The binder, a nanobody, covers several strands and their adjoining loops on stage V sporulation protein G from Methanobrevibacter sp. This surface mixes exposed aromatic side chains with charged residues and backbone groups.

Target sequence, possibly one domain of the protein: MKKPEKKTESVVKSIEVTRAKQFDNGGVVFDVVINDVTIYGCRVIEYKGGDFVSFPSRKGSDDKYYNHVYVKLTDEDSKEIISQVEKKLEE

Starting nanobody: QVQLQESGGGLVQPGGSLRLSCAASGSIDARYLMGWYRQAPGKQRELVAAILNEDQIKYADSVKGRFTISRDNAKNTVYLQMNSLKPEDTAVYYCTAFDIFTYDEYWGQGTQVTVSS

Here is the predicted structure of the unmutated complex.
């Protein structure tokens, strides 16, 4: 069985942010289509070292948080998503 | 609420290595963006490294290539591997947990790292 490669190439072929909303605390929620999969309730996390993309999660029965979905984003993918979110918020 | 306790600080010669650990009392899974900050005498606190997940990690330019942040959510622990240490890395190092839903930030009490011959 092949061992998964340590990833340096993107699995992302297309990105389309479809909705974005900014809350009073500065937090941003957005929906995005990645590789024809629609993901609702992603977040941009504004942080002191730069922004992060967080995928929707749930609290499990063990009180730990688990992502509903995870996409291995390169830095370039994350920057593209964040750029589209910023444009959507300006609309 | 998250309580954080750092360990692993100490005195080390230039060029040496240290591994800092940060034990969390609560879950640090997908809810928390974890980080390390440092404050040298007479300077403002600065971000050293932050990690949301294995693919989303950020470093200060001054530590890139020398420091590695990692997290083990099963053990509720965050690490900072510090290699090729320099005197300018001397500081108190603080672990942080940032709640991505509330934007509340929790801080440990800090651990001293001293790089001196």

All structures and binding changes come from computational prediction, and none is measured in the laboratory. Residues are numbered sequentially along each chain, not by an antibody scheme. Mutations are always in the binder and are made on the current lead, initially the starting nanobody.

## Mutant 1

Variant R31H/E105R has lower predicted affinity than the current lead. H31 in CDR1 still rests against target Y65, and R105 in CDR3 keeps the hydrogen bond to target Y47. However, binder framework residue Y37 loses both its packing and its hydrogen bond with Y47, which may explain the decline.

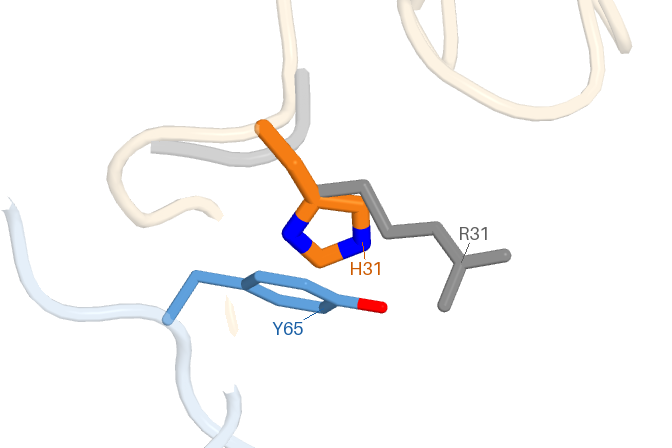
R31H beside target Y65, with the old side chain gray, the new one orange and the target blue. Each close-up shows one of several predicted models, with close polar atoms joined by dashes; the text counts only contacts that most of the models share.

## Mutant 2

Against the target, the D29S/L33D form is predicted to perform worse, and it adopts a different pose. In CDR1, S29 gives up the contacts with target K64 and Y65, while D33 trades packing on target Y47 and F52 for a salt bridge to target R43. A carboxylate probably suits that aromatic patch poorly.

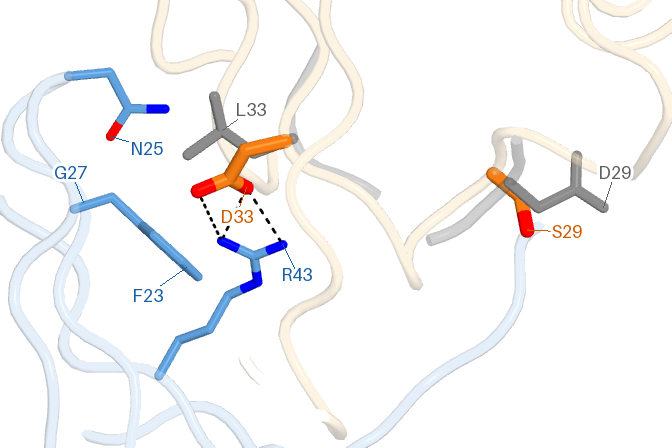
D29S/L33D near target F23, N25, G27 and R43, with the old binder superposed on the new pose.

## Mutant 3

With T96P/Y103I, the modelled hold on the target loosens sharply. CDR3 position 96 only grazes target Y47 before and after, and position 103 shifts from target G27 to N25. Binder L47 and E105 lose contact with Y47, and binder D55 loses its salt bridge to target K72. Proline may distort the base of CDR3, though its effect is not isolated.

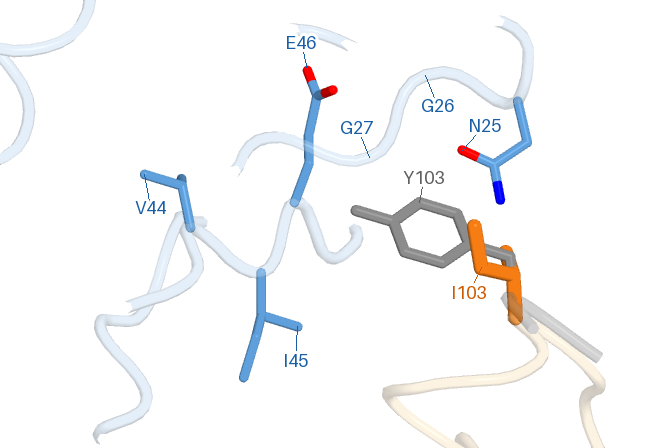
Y103I near target N25, G26 and G27.

## Mutant 4

Variant Y103L has a predicted affinity similar to the current lead's and is not retained. Leucine leaves target G27 and merely brushes N25, suggesting that the tyrosine's contact contributes little.

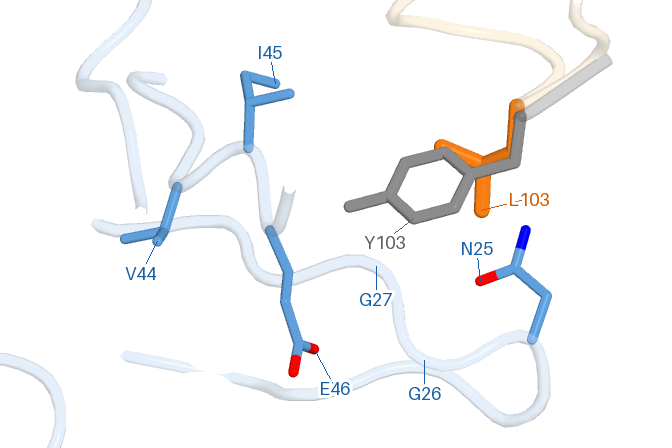
Y103L near target N25, G26 and G27.

## Mutant 5

The L52V/F101G form is predicted to perform far worse, and no reliable pose emerges. In the current lead, L52 in CDR2 lies against target F52 and S54, and F101 in CDR3 against target R43 and Y65. Shrinking both plausibly removes too much nonpolar surface.

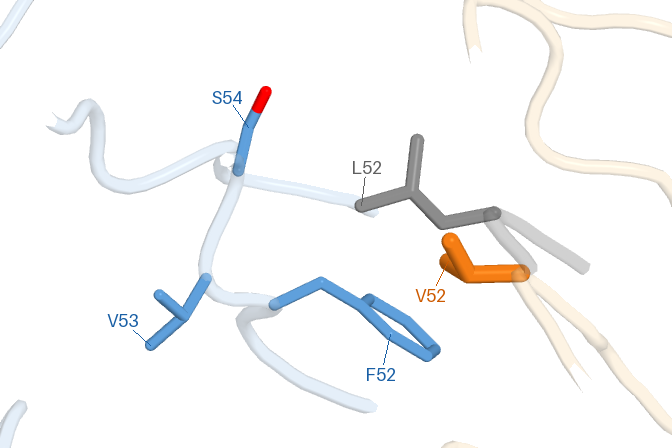
L52V with target F52, V53 and S54.

## Mutant 6

With T96W/F98K, the predicted hold weakens. W96 now packs against target Y47, while K98 in CDR3 leaves that ring, stays on target I45 and hydrogen-bonds to the backbone of target E46. The new contacts apparently fail to offset losses that include the hydrogen bonds from binder Y37 to Y47 and from binder N53 to target Y70.

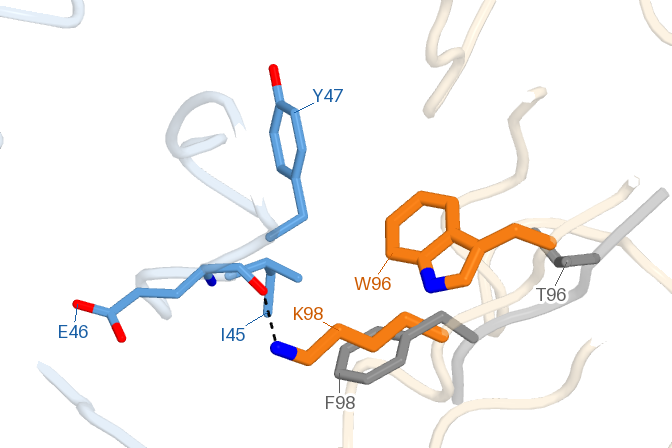
T96W/F98K beside target I45, E46 and Y47.

## Mutant 7

Variant F98E has lower predicted affinity. Phenylalanine packs against target I45 and Y47, whereas glutamate scarcely reaches them, and binder E105 loses its hydrogen bond to Y47. This single mutation suggests that the site prefers a nonpolar ring to a charge.

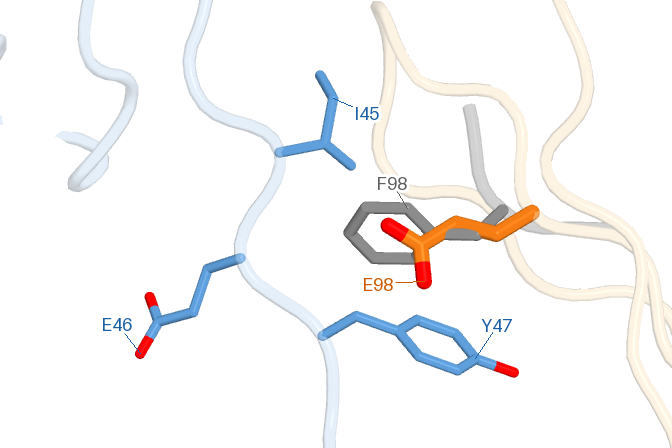
F98E beside target I45, E46 and Y47.

## Mutant 8

Against the target, the L33V/K58L form is predicted to perform better, and it becomes the current lead. The smaller V33 retains contact with target Y47 and F52. In CDR2, L58 gives up lysine's hydrogen bond to the target D51 backbone and lies along target G49, G50 and F52. A better nonpolar fit is plausible, but neither mutation can be credited alone.

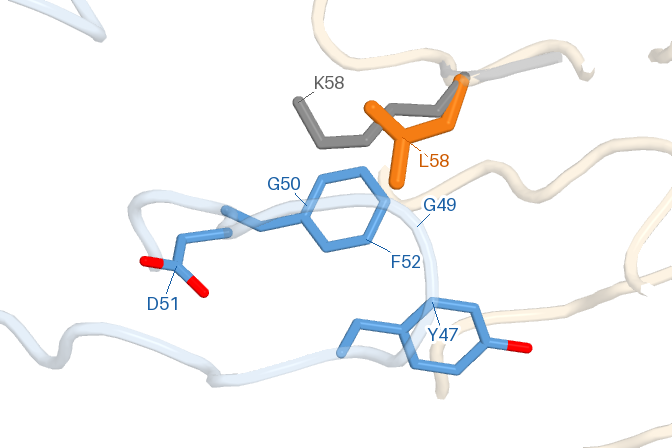
K58L beside target G49, G50, D51 and F52.

## Mutant 9

With R31I/V33I, the modelled hold loosens greatly. I31 still contacts target Y65 but cannot supply the hydrogen bond that arginine makes in the current lead. I33 stays on target Y47 and F52. Binder A30, L52 and F98 each lose a packing contact, hinting that the two branched side chains disturb their neighbours.

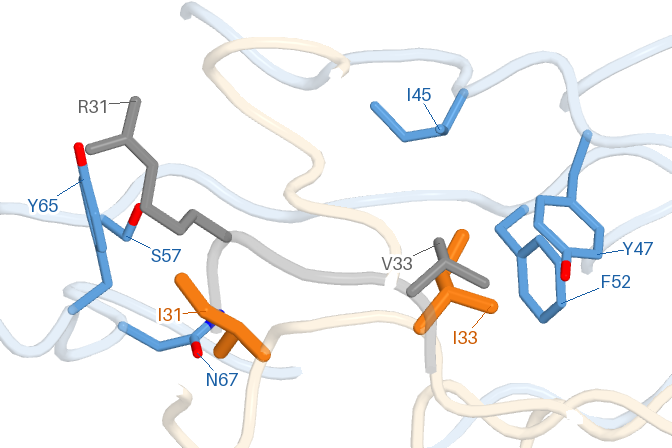
R31I/V33I near target Y47, F52 and Y65.

## Mutant 10

Variant L58G has much lower predicted affinity. Glycine loses the contacts with target G49 and G50 and hardly reaches F52, although binder A50 gains contact with that ring. Position 58 appears to need a side chain to cover this patch.

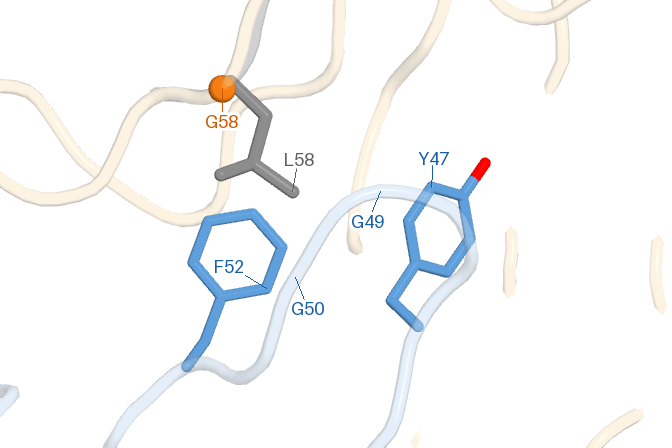
L58G beside target G49, G50 and F52.

## Mutant 11

The N53D/F98N form is predicted to perform far worse. D53 in CDR2 preserves the packing and hydrogen bond with target Y70, while N98 keeps target Y47 but loses I45. Salt bridges from binder D55 to target K72 and from binder E105 to target K48 also disappear. Both the missing ring and the added charge in an already acidic loop could contribute.

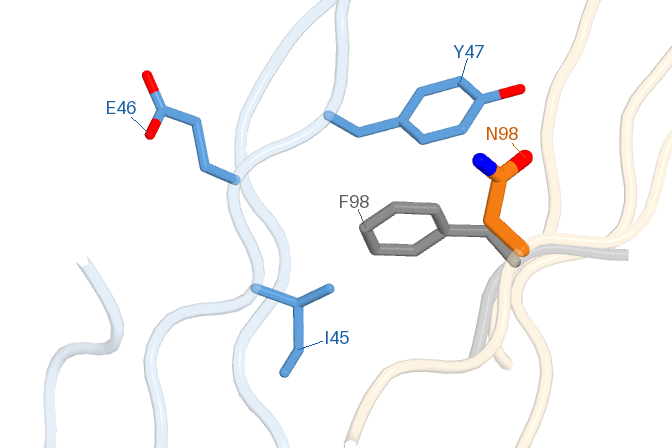
F98N beside target I45, E46 and Y47.

## Mutant 12

With L52M/I100H, the predicted hold slackens. M52 keeps target F52 and S54 and adds I45. H100 in CDR3 stays on I45 and gains hydrogen bonds to target S54 and, through its backbone, R43. These added contacts do not account for the decline.

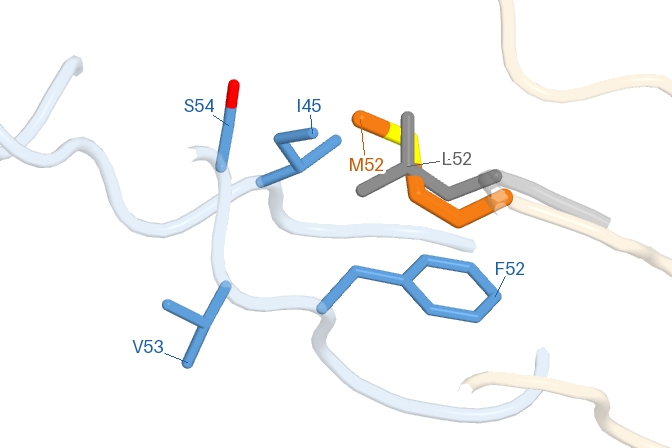
L52M beside target I45, F52 and S54.

## Mutant 13

Variant L58Q is similar to the current lead in predicted affinity and is not kept. Glutamine covers target G49, G50 and F52 as leucine does and adds a hydrogen bond to the G50 backbone, while binder E105 loses its salt bridge to target K48. Reach seems to matter more than polarity here.

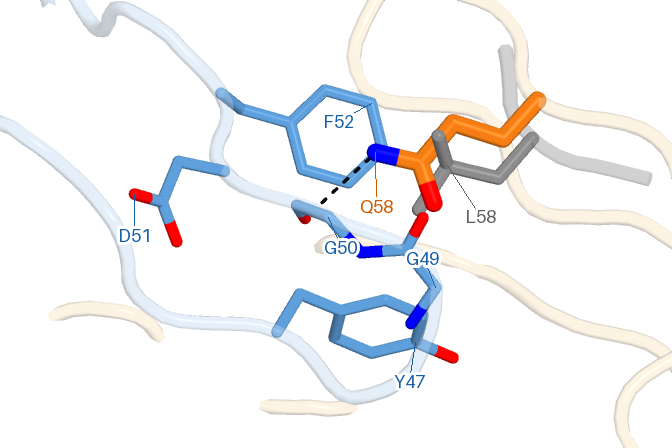
L58Q beside target G49, G50 and F52.

## Mutant 14

Against the target, the A30V form is predicted to perform better and takes over as the current lead. Alanine in CDR1 contacts only target Y65, through packing and a backbone hydrogen bond. Valine lacks that bond but spans target Y65, Y66 and N67, so broader packing along this strand probably supplies the gain.

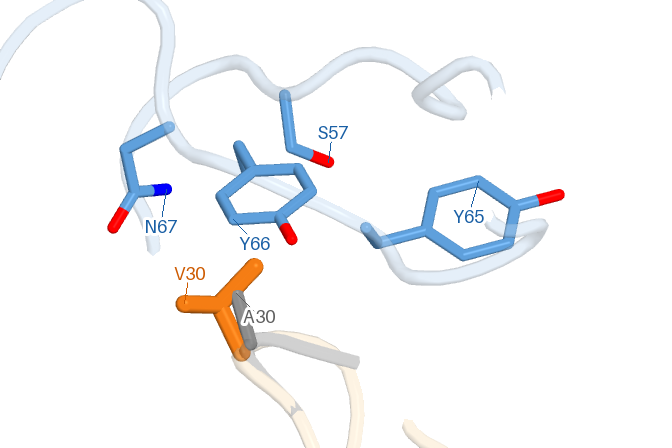
A30V beside target Y65, Y66 and N67.

## Mutant 15

With N53K/F98L, the modelled hold loosens. K53 touches target Y70 without asparagine's hydrogen bond, and L98 keeps target Y47 but not I45. Binder D55 exchanges its salt bridge to target K72 for a hydrogen bond to the target L73 backbone, perhaps because the new lysine and K72 repel each other.

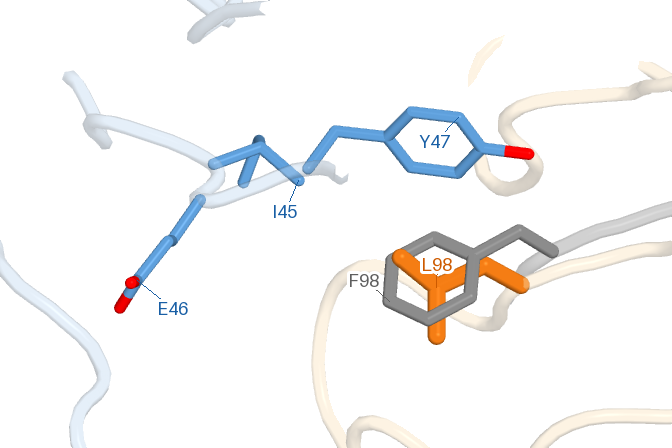
F98L beside target I45, E46 and Y47.

## Mutant 16

Variant L58K/D99N has higher predicted affinity and replaces the current lead. Lysine covers target G49, G50 and F52 and restores the hydrogen bond to the target D51 backbone. CDR3 position 99 makes no stable target contact before or after, and binder F101 leaves target Y65. The gain could reflect the restored bond, an indirect effect of removing a negative charge, or both.

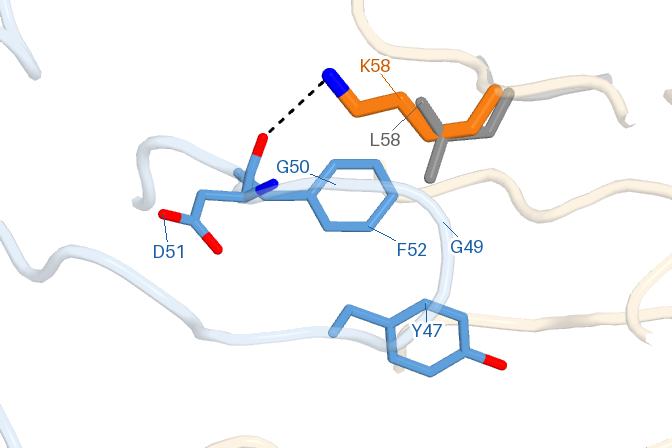
L58K beside target G49, G50, D51 and F52.

## Final design

Mutant 16 is the best design overall, with a confidently modelled interface and far better predicted binding than the start. It carries A30V/L33V/D99N, with position 58 back at its original lysine.

Final sequence: QVQLQESGGGLVQPGGSLRLSCAASGSIDVRYVMGWYRQAPGKQRELVAAILNEDQIKYADSVKGRFTISRDNAKNTVYLQMNSLKPEDTAVYYCTAFNIFTYDEYWGQGTQVTVSS

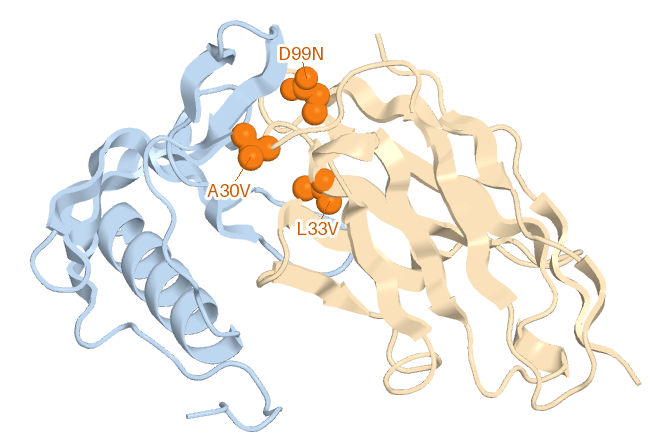
The final complex, with the target pale blue, the binder pale orange and side chains that differ from the start as orange spheres.

## What the target wants

The predictions favor nonpolar cover for target I45, Y47 and F52, supplied by binder V33, L52, F98 and I100, with binder Y37 hydrogen-bonding to Y47. Every mutant that replaces F98 fares worse, although only glutamate is tested alone. Along the target strand from Y65 to N67, valine is favored over alanine at binder position 30, next to a retained R31.

Binder position 58 suits a side chain long enough to lie across target G49, G50 and F52. Leucine and glutamine are comparable, and the best design uses lysine, which also bonds to the target backbone. Binder N53 and D55 provide polar partners for target Y70 and K72.

The predictions argue against glycine at binder position 58 and a negative charge at 98. On the weaker evidence of paired mutations, they also disfavor aspartate at 33, proline at 96, a charge at 53, isoleucine at both 31 and 33, and shrinking 52 and 101 together.